Student: What is the target, and where does the binder sit?

Tutor: It is a Roadblock/LAMTOR2 domain-containing protein from a Candidatus Lokiarchaeota archaeon. Our nanobody addresses a strand, a neighbouring helix and nearby loops. All structures and binding effects here come from computational prediction, not laboratory measurement.

Student: I number each chain sequentially, without an antibody scheme.

The target is: MKDVINSTQICNFLDDVEHNFPNFVAAVISDSDGLPIGSKIPKGFQYQENILALEAITREKGFLENSNYIKVKVALNEDKSVRLLLLLNKPKNYLNGFKNLKRIVQRQMLF

The starting nanobody is: QVQLVESGGGVVQPGRSLRLSCAASGSNFIILNMGWYRQAPGKQRELVASINGDSGSTNYADSVKGRFTISRDNSKNTMYLQMNSLKPEDTAVYYCYAWALVELDDRVLELDTYWGQGTQVTVSS

The predicted pose of the binder on its target:
Amino acid sequence: MKDVINSTQICNFLDDVEHNFPNFVAAVISDSDGLPIGSKIPKGFQYQENILALEAITREKGFLENSNYIKVKVALNEDKSVRLLLLLNKPKNYLNGFKNLKRIVQRQMLF
Amino acid sequence: QVQLVESGGGVVQPGRSLRLSCAASGSNFIILNMGWYRQAPGKQRELVASINGDSGSTNYADSVKGRFTISRDNSKNTMYLQMNSLKPEDTAVYYCYAWALVELDDRVLELDTYWGQGTQVTVSS
Repeated sequence: MKDVINSTQICNFLDDVEHNFPNFVAAVISDSDGLPIGSKIPKGFQYQENILALEAITREKGFLENSNYIKVKVALNEDKSVRLLLLLNKPKNYLNGFKNLKRIVQRQMLF
Repeated sequence: QVQLVESGGGVVQPGRSLRLSCAASGSNFIILNMGWYRQAPGKQRELVASINGDSGSTNYADSVKGRFTISRDNSKNTMYLQMNSLKPEDTAVYYCYAWALVELDDRVLELDTYWGQGTQVTVSS
């Protein structure tokens, strides 16, 4: 594994993600075991960080099945061992945010 | 999901041209970026060219600038690589890739990279 990932760099990455989605609700970065690496979650949010981290790695019936949020699931590295869950309010079709997310993910060297 | 199918590879003499094609197919997807990587025996995979799905802006490796041209037919989700003035050092397996947003469910979106199987280009006397 790489040396310890700088928590400031993770926060900056998540801030960049948030800035590109006016309908942003929350984000969690998870390893392949569902353990949270970093997050940006509102105070008093209905879902805990650990549940969101598990959701990030789930492709089947998830832990937030009854939620009204749009769930965006993104691999952050080539072997897909680090994943981002991005929760958005509707509408789900915010194409400009997704194009910028692609750039942010491609440019980062953290994961 | 998304499938990528390459065509157009082959054996050609130095100085000649080839045109590679990559067609994306599937359901409920939007291509955000497409491009070509290549891998020669004993070397690491390297980016050759890429094209953004929205702006059409392109990027090229220094080793192919002026010789290769990437283009896209938006109506067919098909990308092309025109390879002119081919050299023996261009010999490699060429892989199409796409970064795509896929709707897995009404409320679940996945953003991932998809790869073709590769097509061999051999430039030899």

Is binding preserved, improved or reduced following D112W in CDR3?

Tutor: Reduced, in the prediction. Binder D112 forms a salt bridge with target K80, which tryptophan cannot make. The mutant has no reliable pose, so the cause is uncertain.

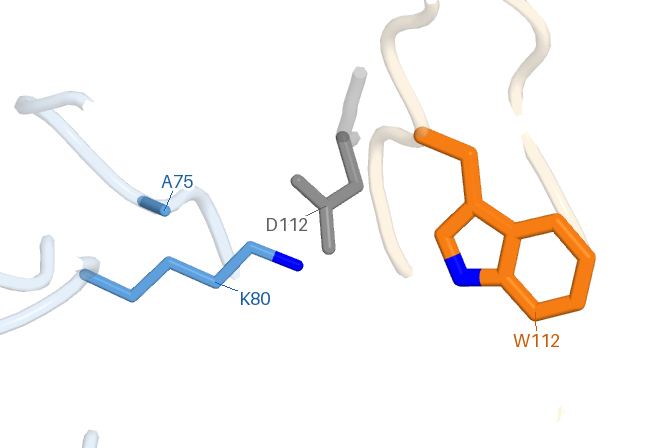
D112W beside target A75 and K80, with the old side chain gray, the new one orange and target residues blue. Throughout, dashed lines are the polar contacts of just the one model drawn; some don't hold up in repeat predictions, and the text doesn't count them.

Student: What does N52G/R107Y/V108A do to affinity?

Tutor: It lowers predicted affinity sharply. In CDR2, N52 hydrogen-bonds to target K102. In CDR3, R107 bonds to target S67, N68 and K71, while V108 rests against target K73. With no dependable new pose, we cannot apportion blame.

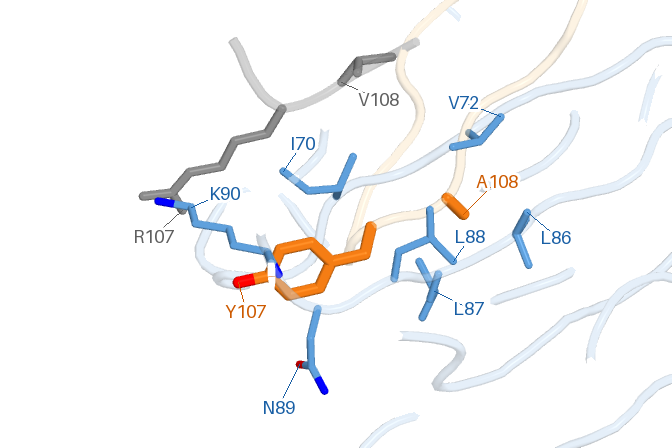
R107Y/V108A overlaid on the earlier pose, near target I70, V72 and K90.

Student: What is the expected outcome of L32K in CDR1?

Tutor: Likely impaired binding. Binder L32 lies against target F98. The mutant's placement is uncertain, but lysine plausibly suits neither that ring nor the target's nearby lysines.

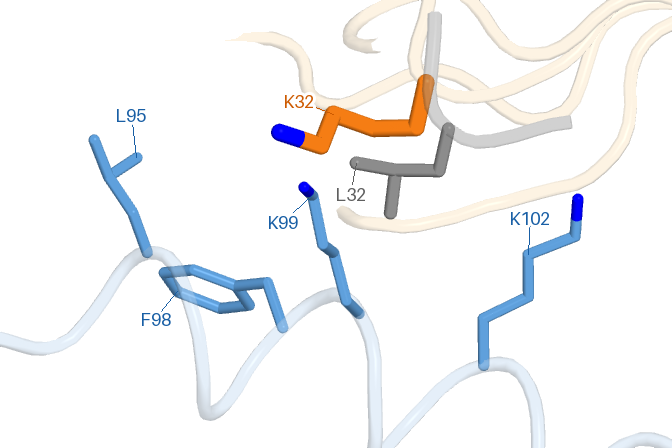
L32K with target L95, F98, K99 and K102.

Student: What happens if we go with L111N in CDR3?

Tutor: Predicted binding gets weaker. Binder L111 pairs its backbone with target K73 and nestles against target V74 and L101. No clear pose emerges, but asparagine is probably too polar for that greasy patch.

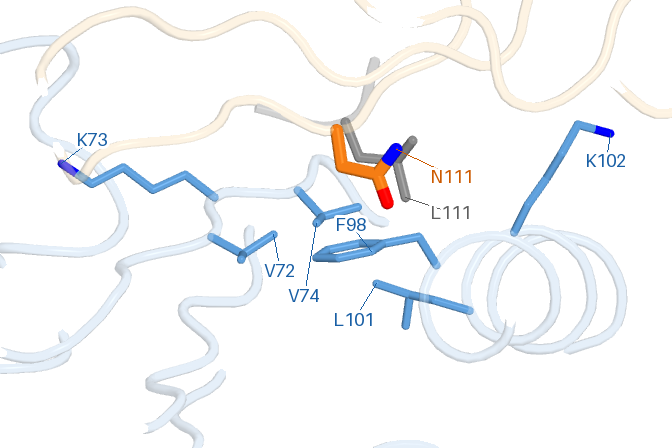
L111N with target K73, V74, F98 and L101.

Student: How does D105R in CDR3 compare with the working design?

Tutor: It probably outperforms it. The aspartate has no lasting contact, whereas arginine hydrogen-bonds to the backbone of target R59 and E60 and forms a salt bridge with E65. That reach apparently outweighs sitting near the target's positive K73. We carry D105R forward.

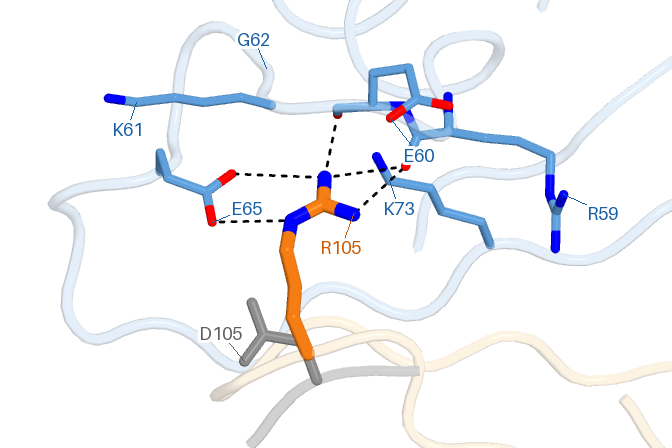
D105R with target R59, E60, E65 and K73.

Student: I need something at least as good as the working design. Does V108T clear that bar?

Tutor: No, it is predicted to fall short. Threonine keeps valine's contact with target K71 and adds K73, and binder D106 gains bonds to K71. However, binder R105 loses its links to target R59 and E65, which may cost more.

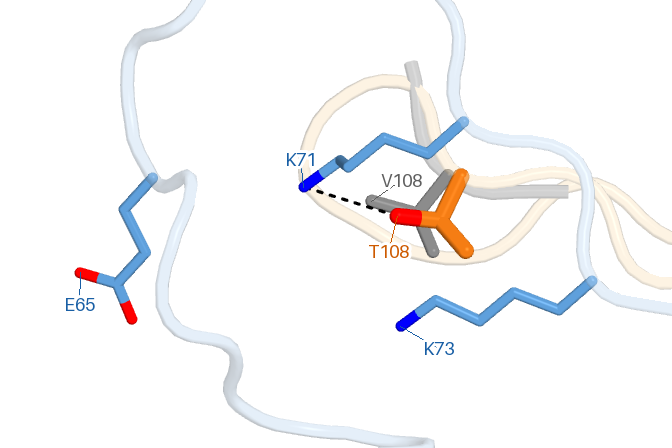
V108T with target E65, K71 and K73.

Student: Is binding preserved, improved or reduced with N52D/R107N?

Tutor: Improved, by prediction, so both edits stay. Binder N52 has no steady partner by now, and aspartate gains a salt bridge with target K99. N107 gives up contacts with target S67 and N68 but keeps the backbone bond to K71, and removes a positive charge near K71 and K90. Binder E103 and D106 also pair with target K92. Better charge matching could explain it, though neither edit is isolated.

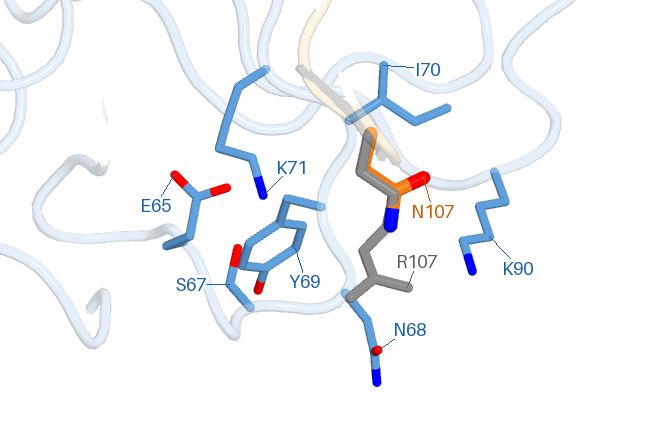
R107N with target S67, N68, K71 and K90.

Student: What does L101R/L104I/V108T, all in CDR3, do to affinity?

Tutor: It raises predicted affinity, giving a new working design. Binder R101 keeps leucine's contact with target F98 and adds a hydrogen bond to the K92 backbone. Position 104 has no stable contact either way, and T108 again adds target K73. Binder L32, W99 and L109 gain hydrophobic contacts, while D106 loses its salt bridge. V108T alone hurt earlier, so the gain belongs only to the combination.

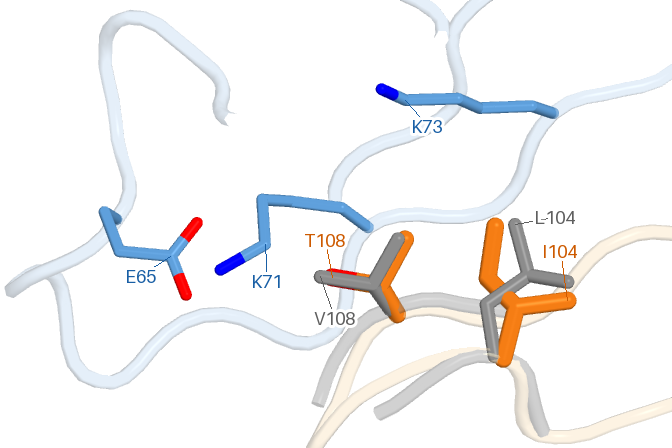
V108T/L104I with target E65, K71 and K73.

Student: What should I expect from D52R/L109P/L111Y?

Tutor: Likely severe impairment, with no trustworthy pose. Arginine reverses the charge facing target K99. Binder L109 pairs with the backbone of target K71 and K73, and proline lacks the amide hydrogen such pairing needs. Tyrosine may crowd target V74 and F98. Any could contribute.

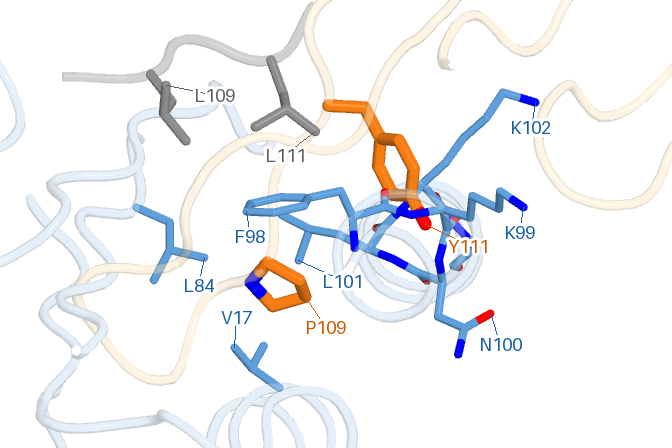
L111Y/L109P overlaid on the earlier pose, near target F98, L101 and K102.

Student: What happens with I30Y/L109V?

Tutor: Modelled binding weakens. Y30 in CDR1 gains a contact with target L95, but binder L32 loses its own. V109 keeps the backbone pairing and target V72 but loses I70 and F98, suggesting valine is too short. Binder R105 also loses its salt bridge.

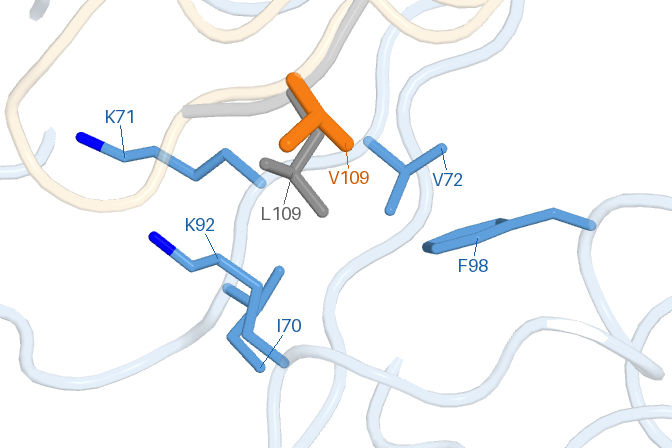
L109V with target I70, V72 and F98.

Student: How does W99L in CDR3 measure up?

Tutor: It probably underperforms by a wide margin. Tryptophan spans target V74, L101 and K102 and hydrogen-bonds to the F98 backbone. Leucine retains only K102, so the large ring and its donor seem important.

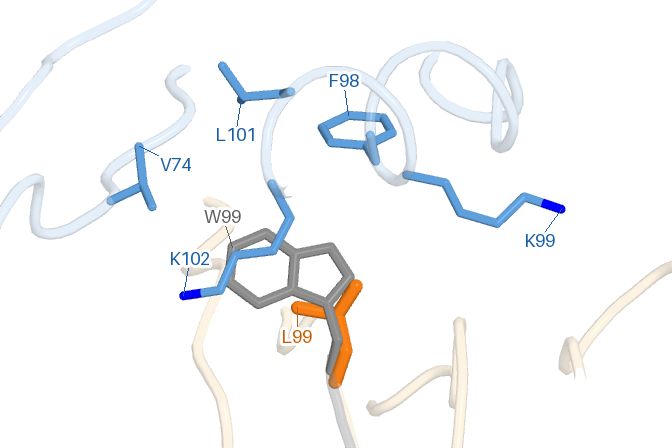
W99L with target V74, F98, L101 and K102.

Student: Does D52P/L111Q at least match the working design?

Tutor: No, the prediction falls far short. Proline only grazes target K99, losing the salt bridge. Glutamine keeps the backbone bond and target F98 but loses V74, and binder L32 and W99 shed contacts too. Charge pairing and hydrophobic packing both appear to suffer.

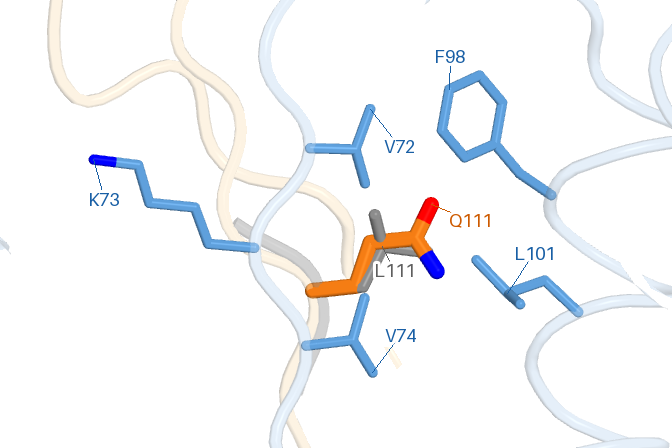
L111Q with target K73, V74 and F98.

Student: Does R105Y preserve, improve or reduce binding?

Tutor: It roughly preserves predicted binding, and we keep arginine. Tyrosine loses the bonds to target R59 and E65 but holds the E60 backbone, leans on E60 and K61, and removes the like charge near K73. The salt bridge therefore looks replaceable.

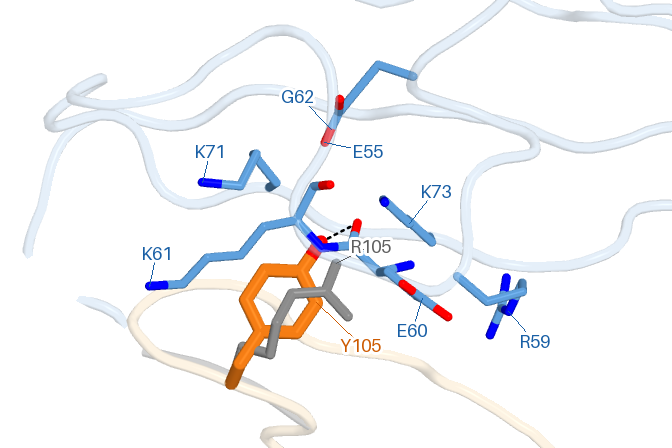
R105Y with target R59, E60, K61 and K73.

Student: What does W99Y/L109E do to affinity?

Tutor: It lowers computed affinity greatly. Tyrosine, like leucine before it, keeps only target K102. Glutamate retains the backbone pairing and gains a salt bridge with target K92, but abandons I70, V72 and F98. That seems poor compensation for the lost packing.

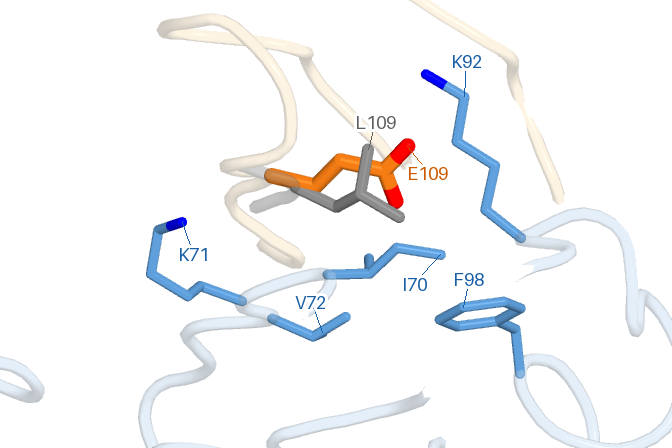
L109E with target I70, V72, K92 and F98.

Student: What is the outlook for E103Y/L111E?

Tutor: Binding is likely much impaired. Y103 loses the salt bridge with target K92 and finds no steady substitute. E111 loses target V74 and puts a charge beside F98. The pose shifts, and binder L32 comes off the helix. Both edits are plausible causes.

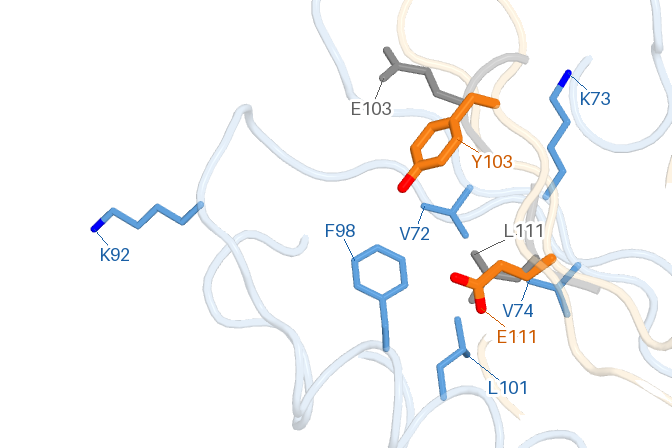
L111E/E103Y with target V74, K92 and F98.

Student: And if we go with R101L/E103L?

Tutor: Predicted binding gets much weaker. Binder L101 still touches target F98, but both the backbone bond and the salt bridge to target K92 disappear. Binder W99 and L111 lose contacts too, so holding K92 may help seat CDR3.

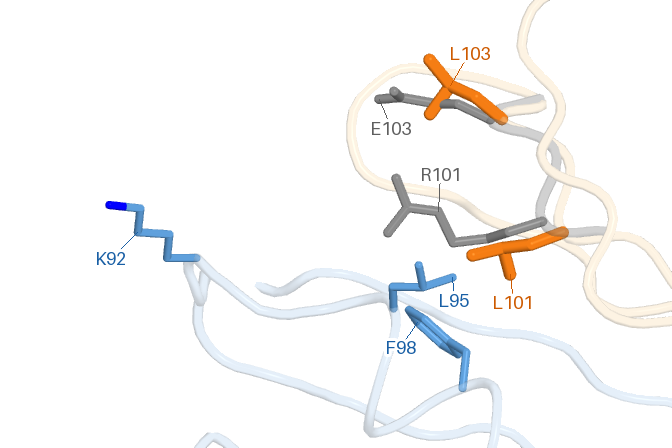
R101L/E103L with target K92, L95 and F98.

Student: How does L32I compare?

Tutor: It probably underperforms. Isoleucine keeps target F98 and K99 but misses L95, while binder W99 and R105 each lose a contact. Branching nearer the backbone may fit this helix less well.

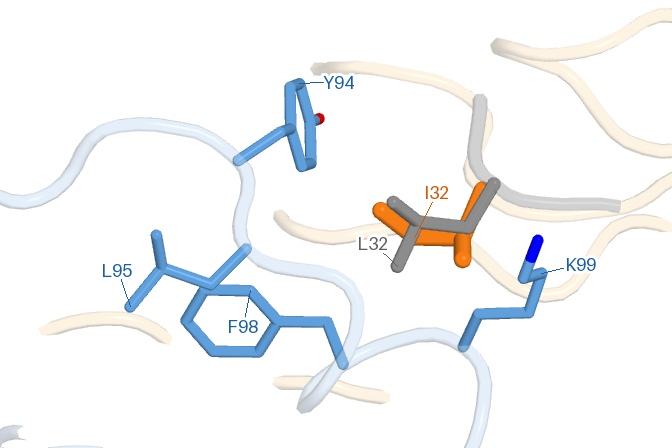
L32I with target L95, F98 and K99.

Student: Does D112Y clear the working design's bar?

Tutor: Yes, it is predicted to about match it, so we keep aspartate. Tyrosine lies against target K80 in place of the salt bridge, and binder R105 loses its pairing with target E65. Charge at 112 thus seems optional, and the contacts don't explain why tryptophan fared worse in the starting design.

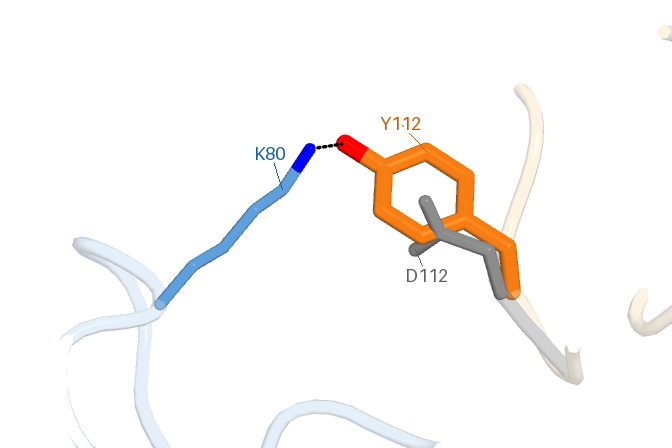
D112Y with target K80.

Student: Which design is best overall?

Tutor: The one carrying N52D/L101R/L104I/D105R/R107N/V108T. It is predicted to bind far better than the start, with a confidently modelled interface.

Its sequence is: QVQLVESGGGVVQPGRSLRLSCAASGSNFIILNMGWYRQAPGKQRELVASIDGDSGSTNYADSVKGRFTISRDNSKNTMYLQMNSLKPEDTAVYYCYAWARVEIRDNTLELDTYWGQGTQVTVSS

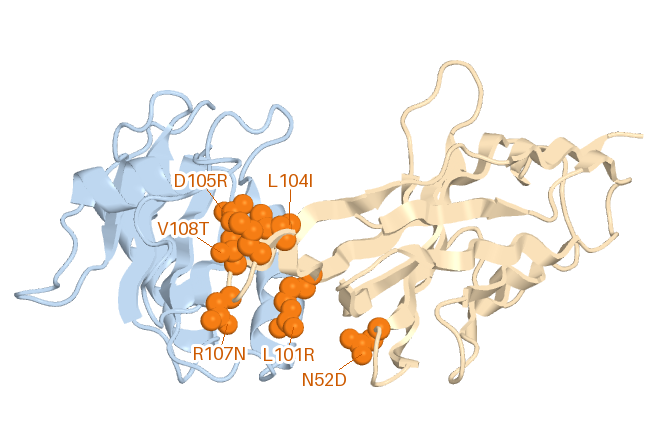
The final complex, with the target pale blue, the binder pale orange and side chains that differ from the start as orange spheres.

Student: So what does this target want?

Tutor: The predictions favor a CDR3 that pairs its backbone with target K71 and K73 through binder positions 107, 109 and 111. They favor tryptophan at binder 99 and leucines at 32, 109 and 111, covering the target's hydrophobic surface around I70, V72, V74, L95 and F98.

Around that core, they favor acids at binder 52 and 103, facing target K99 and K92, arginine at 101 and a neutral residue at 107, although that evidence comes from combined edits. Binder 105 suits arginine or tyrosine reaching the target's E60 loop, and 112 accepts aspartate or tyrosine beside target K80.

They disfavor shrinking W99, reshaping the core leucines or making them polar, putting proline in the paired strand, and trading hydrophobic packing for a salt bridge.